Shaping a nanobody against a helix-turn-helix protein

How can a nanobody's loops fit a mostly helical surface where acidic side chains lie among hydrophobic ones? Covering nonpolar atoms is generally favorable, but taking water away from a neighboring charge has a cost. That is the problem posed by this site on a helix-turn-helix protein from Nitrosomonadaceae.

Target sequence: MVTIEQYRQICAEWNGDSAEFSWLVEHGDIAGVSQRAIADEFEFAPSTVSRWAAGEALPHKRIQKLVIGVLEKKARRLENAAANAIPLPRKIAGHEQSLPQS

Starting nanobody, the first running best: QVQLQESGGGLVQPGSSLRLSCAASQFSFDIFSMHWVRQAPGKGPEWVSIIKHDGSETNYATSVKGRFSISRDNPSKTLYLQMNSLRPEDSAVYYCARDDRYQREELIPSVDFAYRGQGTQVTVSS

This is the structural model for those sequences.
């Protein structure tokens, strides 16, 4: 199972690999980022982002890099919060919450 | 850039065993399913085996089922193919390959990959 720390590391080490991009979008919940949040931030339809996650379509590499940058940033914030937290129930980070925009 | 490097091939007699290794680097090995594919001289590529990213499921071509065993060690980023009871028709260059098409899907055979290694020669001859 991939941890928050491992997820952030995959983002940080990403070098243009489109299959890794699709995997990161599919598993964005590890970073607390829904596909809808990605769609809203970059002004795409949610179905477009779900196709990225499935490997059925890909945006231009410039967009891939920007999306991964958002994912890395969010993962790092969660990683830092977890490092500072004294035991908290996992369900506080629960499903679907509109993510604050930068 | 994905890097895959096969090793462990050689010249052996029928009935022998060999273990092939594939060293992976420059990508997150533990999130991808991996394949073995082989190609004999003058023939098209032949799919041999697939293993899921976590090693939980495997599949084999009918021609090798029961004789070959695919495995992986994710901490060392290494893929293996144990080949037992080798036959002359197993002679080929063996390639490992990363599965990019169905990273979370079924164990589907394929011979077309964006990333494969340079191959290792296996020759089974009396």
């Amino acid at each position: 199972m991939v941890t928050i720390e491992q997820y952030r590391q995959i983002c940080a080490e990403w070098n243009g690999d489109s299959a890794e991009f699709s995997w990161l979008v599919e598993h964005g919940d590890i970073a607390g980022v829904s596909q809808r949040a990605i769609a809203d931030e970059f002004e795409f339809a949610p179905s477009t982002v779900s196709r990225w996650a499935a490997g059925e379509a890909l945006p231009h590499k410039r967009i891939q890099k920007l999306v991964i940058g958002v994912l890395e940033k969010k993962a790092r914030r969660l990683e830092n919060a977890a490092a500072n937290a004294i035991p908290l129930p996992r369900k506080i980070a629960g499903h679907e919450q509109s993510l604050p925009q930068s | 850039q994905v890097q895959l490097q096969e090793s462990g091939g050689g010249l052996v007699q029928p009935g022998s065993s060999l273990r092939l290794s594939c060293a992976a680097s420059q990508f997150s090995f533990d999130i991808f399913s991996m394949h073995w594919v082989r190609q004999a001289p003058g023939k098209g590529p032949e799919w041999v085996s697939i293993i899921k990213h976590d090693g939980s499921e495997t599949n084999y071509a009918t021609s090798v089922k029961g004789r070959f065993s695919i495995s992986r060690d994710n901490p060392s980023k290494t893929l293996y193919l144990q080949m037992n009871s080798l036959r002359p028709e197993d002679s080929a260059v063996y390639y490992c390959a990363r599965d990019d098409r169905y990273q979370r899907e079924e164990l589907i055979p394929s011979v077309d990959f964006a990333y494969r290694g340079q191959g290792t020669q296996v020759t089974v001859s009396s």

All structures, and all verdicts on whether a mutation helps, harms or preserves binding, are computed rather than measured. Residues are numbered sequentially along each chain, not by an antibody scheme.

1. Q: Phe32 in the binder's CDR1 rests against target Ala19 and Glu20. Is the Phe32 to Leu variant going to bind worse? A: Yes, far worse by prediction, and it is dropped. No reliable pose emerges, but leucine may be a poor substitute for the flat ring.

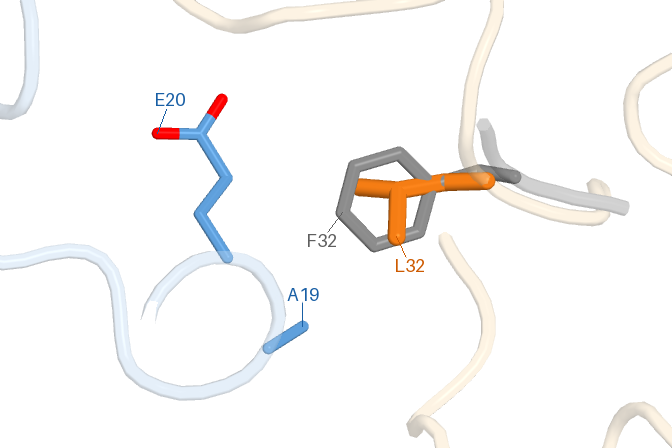
Phe32 to Leu beside target Ala19 and Glu20, with the old side chain gray, the new one orange and target residues blue. Here and below, any dashes link polar atoms that lie close in one sampled model; the text follows the consensus of the predictions, so the two can differ.

2. Q: In CDR3, Arg98 forms a salt bridge with target Asp17, and Gln103 lies against target Trp23. Arg98 to Tyr with Gln103 to Asn: keep or toss? A: Toss; predicted binding worsens greatly. The variant cannot be placed with confidence. Losing the charge pair is a plausible cause, though the two mutations cannot be separated.

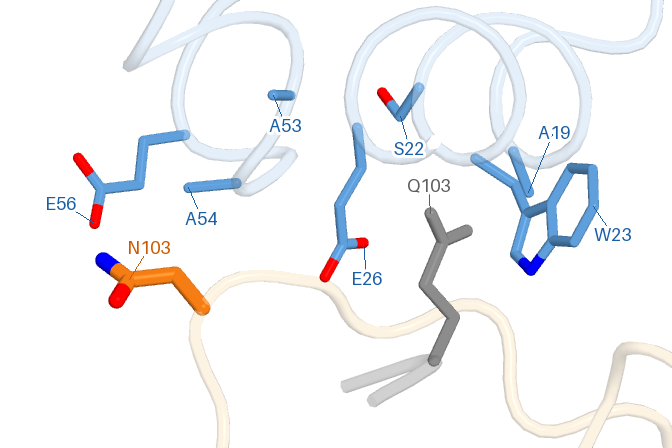
Gln103 to Asn, overlaid on the earlier pose near target Trp23, Glu26 and Ala53.

3. Q: Binder Phe32 contacts target Ala19 and Glu20, and Asp100 in CDR3 also meets Ala19. With Phe32 to Trp and Asp100 to Leu, would the nanobody lose grip? A: Yes, its modelled grip loosens sharply, so both are discarded. The new contacts are uncertain; either bulkier side chain might crowd the alanine.

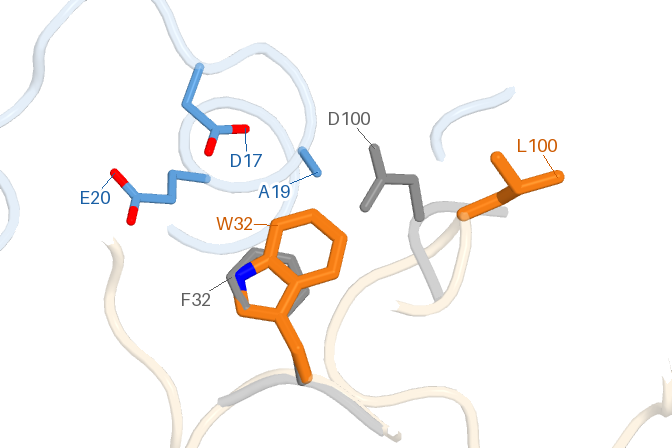
Phe32 to Trp and Asp100 to Leu, overlaid on the earlier pose near target Asp17, Ala19 and Glu20.

4. Q: Binder Gln103 leans on target Trp23. How would binding shift with Gln103 to Phe? A: It is predicted to weaken greatly, and glutamine stays. Aromatic rings often pair well, but there is no dependable bound arrangement to explain why this one fares badly.

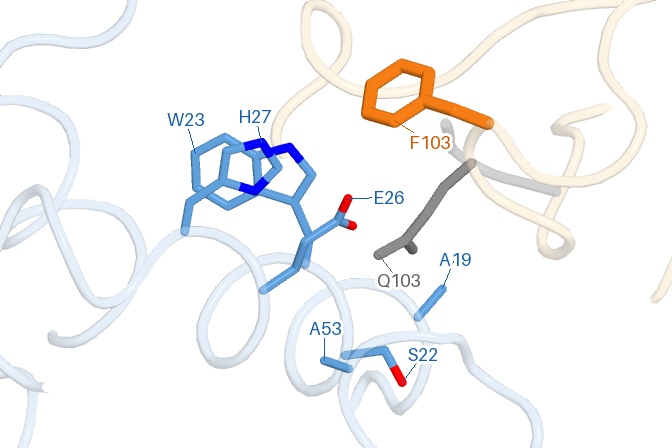
Gln103 to Phe, overlaid on the earlier pose near target Trp23, Glu26 and His27.

5. Q: Ile31 in CDR1 also touches target Trp23. Is the Ile31 to Leu variant a poorer binder than the running best? A: Yes, it is computed to be far poorer and is set aside. Its placement is unresolved. Since these side chains are isomers, shape may matter here beyond hydrophobicity.

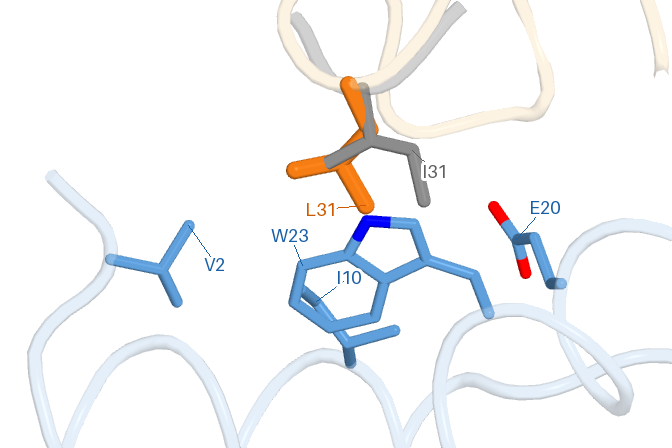
Ile31 to Leu among target Val2, Ile10, Glu20 and Trp23.

6. Q: Asp30 in CDR1 has no lasting contact with the target. Does Asp30 to Gln make a better binder? A: Yes, by prediction, and this becomes the running best. Gln30 just grazes target Ile10, while binder Tyr102 gains contact with target Ala54. Removing a negative charge near an acidic surface may count for more than the glutamine's light touch.

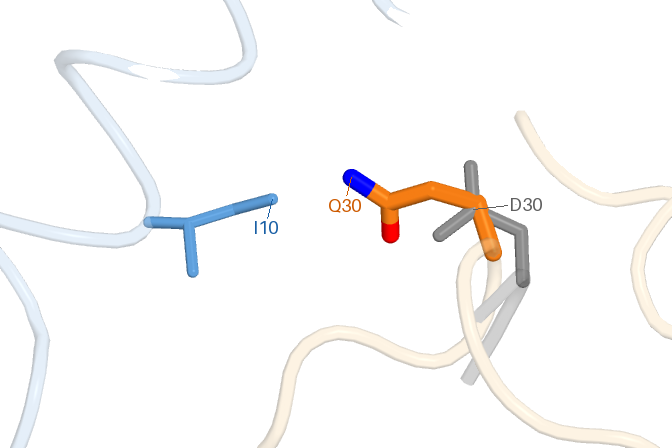
Asp30 to Gln beside target Ile10.

7. Q: Binder Arg98 pairs with target Asp17. Is the Arg98 to Lys variant going to bind worse? A: Yes, far worse in the calculation, so arginine remains. No trustworthy pose results. Lysine keeps the positive charge, which suggests that arginine's reach or its forked hydrogen-bonding group is also needed.

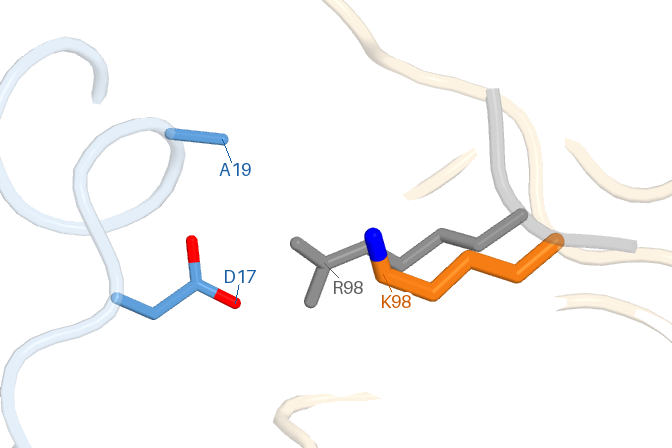
Arg98 to Lys near target Asp17 and Ala19.

8. Q: Binder Phe32 covers target Ala19 and Glu20, while Tyr102 in CDR3 meets target Ala54. Phe32 to Tyr with Tyr102 to Phe: keep or toss? A: Toss; expected binding falls steeply. One ring gains a hydroxyl and the other loses one, and the complex is too uncertain to show which matters. A snug fit around Phe32 would be consistent with all three replacements tried there.

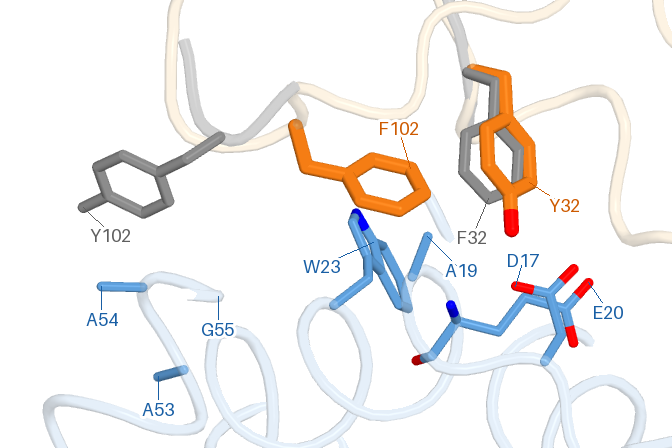
Phe32 to Tyr and Tyr102 to Phe, overlaid on the earlier pose near target Ala19, Glu20 and Ala54.

9. Q: In CDR3, Arg101 has no stable target partner, and Tyr102 touches target Ala54. Would Arg101 to Lys with Tyr102 to Pro loosen the grip? A: Yes, the predicted grip is much looser, and neither is kept. Pro102 sits against target Ala19 and Trp23, and binder Gln103 gains packing and a hydrogen bond with that tryptophan. These contacts do not explain the decline; proline may strain the loop, though the lysine could contribute.

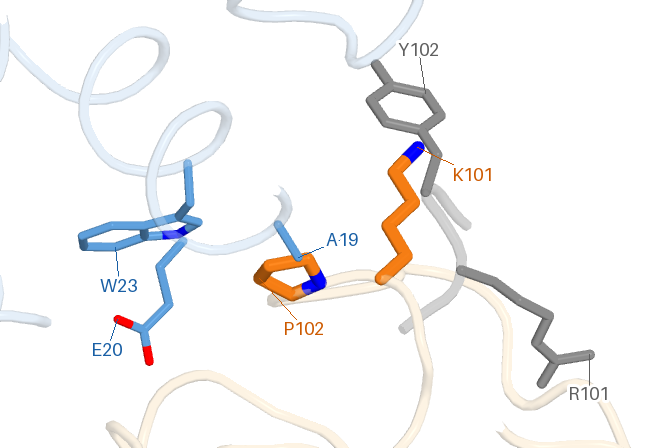
Arg101 to Lys and Tyr102 to Pro near target Ala19, Glu20 and Trp23, with the old binder overlaid on the new pose.

10. Q: CDR3's Arg98 and Arg104 form salt bridges with target Asp17 and Glu26, respectively. How would binding shift with Arg98 to Gln and Arg104 to Tyr? A: It is expected to weaken severely, so both arginines stay. No clear pose is found. Neither replacement can form a salt bridge, a likely cause, but each one's share is unknown.

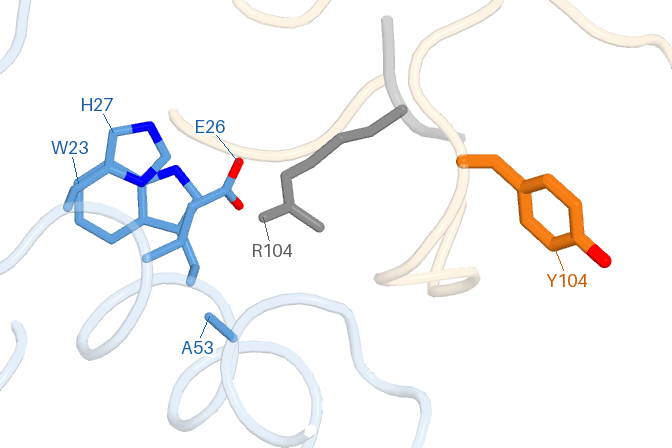
Arg104 to Tyr, overlaid on the earlier pose near target Trp23, Glu26 and His27.

11. Q: Phe27 in CDR1 only brushes target Asp17 and Glu20. Is the Phe27 to Thr variant a poorer binder than the running best? A: No, it is predicted to be better and takes over as the running best. The pose shifts, and Thr27 nestles against target Gln6, Gln9 and Ile10, hydrogen bonding to target Glu13 through both backbone and side chain. Binder Gln26 bonds to the Glu13 backbone, and binder Gln30 reaches target Val2. Binder Ser28 trades its backbone hydrogen bond to target Glu20 for packing, while binder Tyr102 leaves target Ala54. A small polar side chain probably lets CDR1 settle closer to the helix.

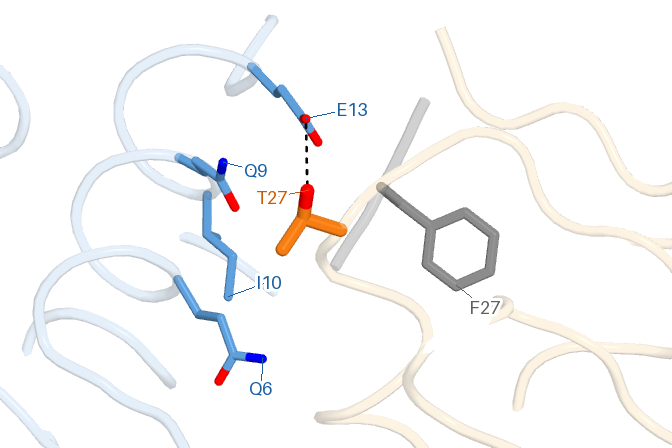
Phe27 to Thr near target Gln6, Gln9, Ile10 and Glu13, with the old binder overlaid on the new pose.

12. Q: Binder Gln103 now lies against target Glu26, hydrogen bonding to it and to the backbone of target Ala53. Does Gln103 to Phe make this version a better binder? A: No, modelled binding is about the same, and the running best stands. Phe103 contacts target Ala54, and binder Tyr102 gains hydrogen bonds to the backbones of target Ser22 and Trp23, perhaps offsetting those lost. The contrast with trial 4 suggests that this mutation's cost depends on the surrounding interface.

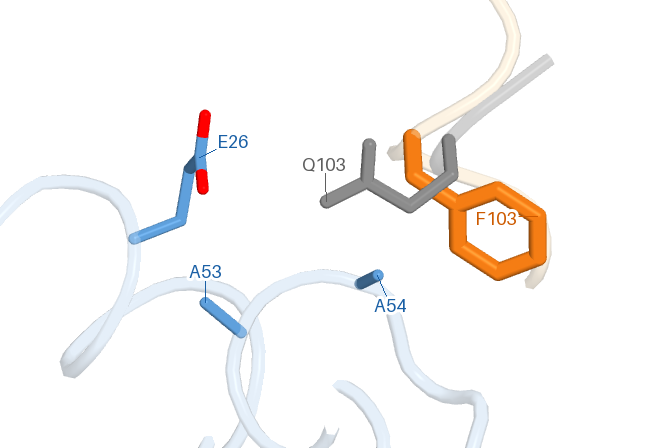
Gln103 to Phe beside target Glu26, Ala53 and Ala54.

13. Q: Tyr115 in CDR3 hydrogen bonds to target Asp17. Is the Tyr115 to Phe variant going to bind worse? A: No, about equally by prediction, and tyrosine is retained. Without its hydroxyl, the ring only skims Asp17, so that hydrogen bond seems to add little.

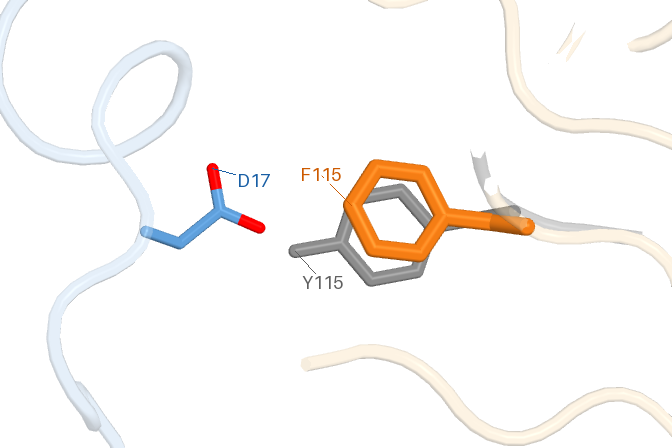
Tyr115 to Phe beside target Asp17.

14. Q: In CDR1, Gln26 hydrogen bonds to the backbone of target Glu13, while Ser33 has no consistent target contact. Gln26 to Lys with Ser33 to Asn: keep or toss? A: Keep; computed binding improves, and both join the running best. Lys26 lies along target Glu13, hydrogen bonds to target Asn15 and forms a salt bridge with target Glu20, whereas Asn33 finds no regular partner. Binder Tyr102 moves from target Trp23 to Glu26 and Ala54, and binder Arg104 regains its bridge to Glu26. Added positive charge plausibly suits this acidic patch, but neither mutation is tested alone.

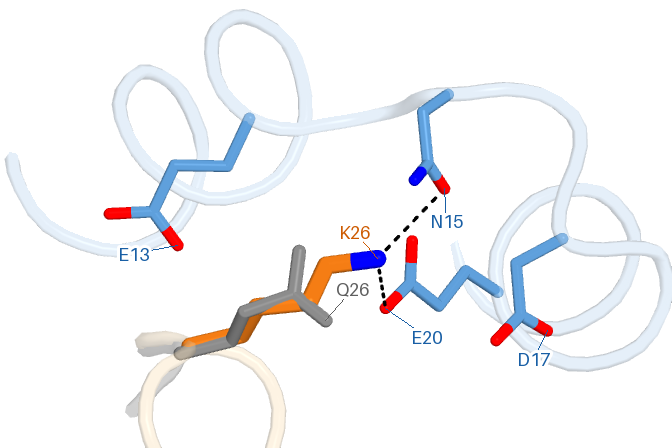
Gln26 to Lys among target Glu13, Asn15, Asp17 and Glu20.

15. Q: Binder Arg104 pairs with target Glu26. Would the Arg104 to Lys variant lose grip? A: Yes, its grip is predicted to loosen, so arginine stays. Lys104 makes no lasting target contact, although binder Tyr102 picks up target Ser22. The shorter lysine may be unable to hold the salt bridge.

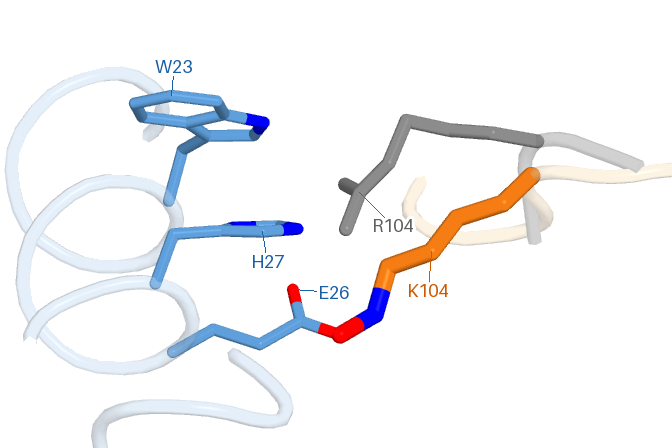
Arg104 to Lys near target Trp23, Glu26 and His27.

16. Q: Binder Lys26 engages target Glu13, Asn15 and Glu20, and binder Ile31 rests on target Trp23. How would binding shift with Lys26 to Tyr and Ile31 to Val? A: It is computed to weaken greatly, and the pair is dropped. Val31 still meets Trp23, but Tyr26 has no regular target partner. Binder Thr27 loses its contact with target Gln6 and its backbone hydrogen bond to Glu13, and binder Arg98 loses a salt bridge to Glu20. Removing the lysine may unravel this network, though the smaller valine could share the blame.

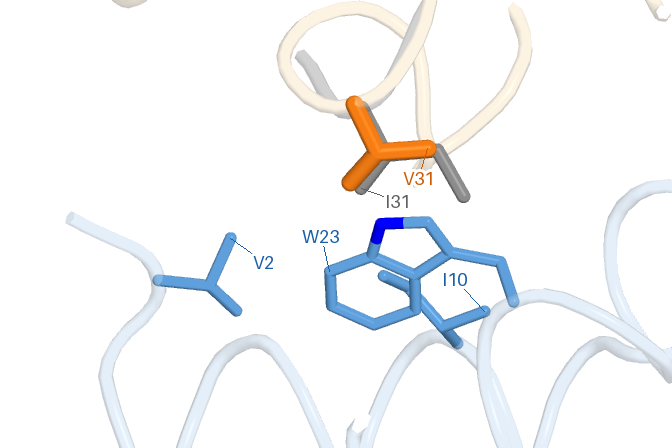
Ile31 to Val near target Val2, Ile10 and Trp23.

17. Q: Binder Gln30 sits against target Val2. Is the Gln30 to Asp variant a poorer binder than the running best? A: Yes, poorer by prediction, so glutamine stays. Asp30 hydrogen bonds to target Gln6 instead, which apparently does not repay the lost packing and the return of negative charge, in keeping with trial 6.

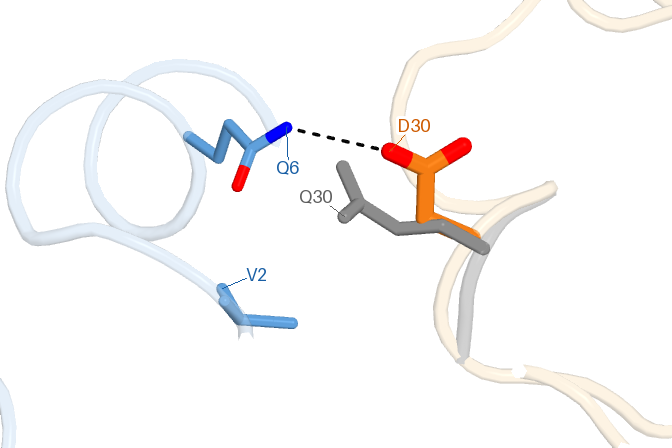
Gln30 to Asp beside target Val2 and Gln6.

The overall best is the design from trial 14, carrying Gln26 to Lys, Phe27 to Thr, Asp30 to Gln and Ser33 to Asn. It is predicted to bind far better than the start, with a confidently modelled interface.

Final sequence: QVQLQESGGGLVQPGSSLRLSCAASKTSFQIFNMHWVRQAPGKGPEWVSIIKHDGSETNYATSVKGRFSISRDNPSKTLYLQMNSLRPEDSAVYYCARDDRYQREELIPSVDFAYRGQGTQVTVSS

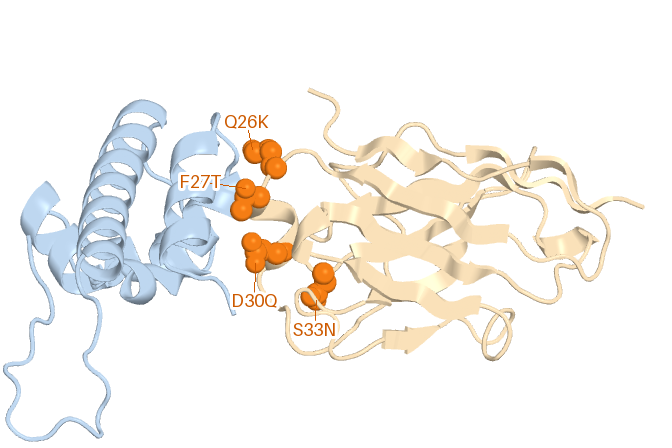
The whole final complex, with the target pale blue, the binder pale orange and side chains that differ from the start as orange spheres.

What does this target want from a binder? In CDR1, the predictions favor a small hydrogen-bonding threonine at 27 against target Glu13 and its helix, and a neutral glutamine at 30. They also favor lysine at 26, introduced together with Asn33, which joins binder Ser28 in engaging target Glu20. Nonpolar contact comes from isoleucine at 31 on target Trp23 and phenylalanine at 32 over target Ala19 and Glu20.

In CDR3, they favor arginine at 98 for target Asp17 and Glu20, and at 104 for target Glu26. Binder Asp100 and Tyr102 add packing, though neither is tested alone. Phenylalanine is tolerated at 115, and at 103 only in the shifted pose. The predictions argue against a bulky ring at 27, a negative charge at 30, and several swaps that look conservative: leucine at 31 or 32, and lysine for either bridging arginine.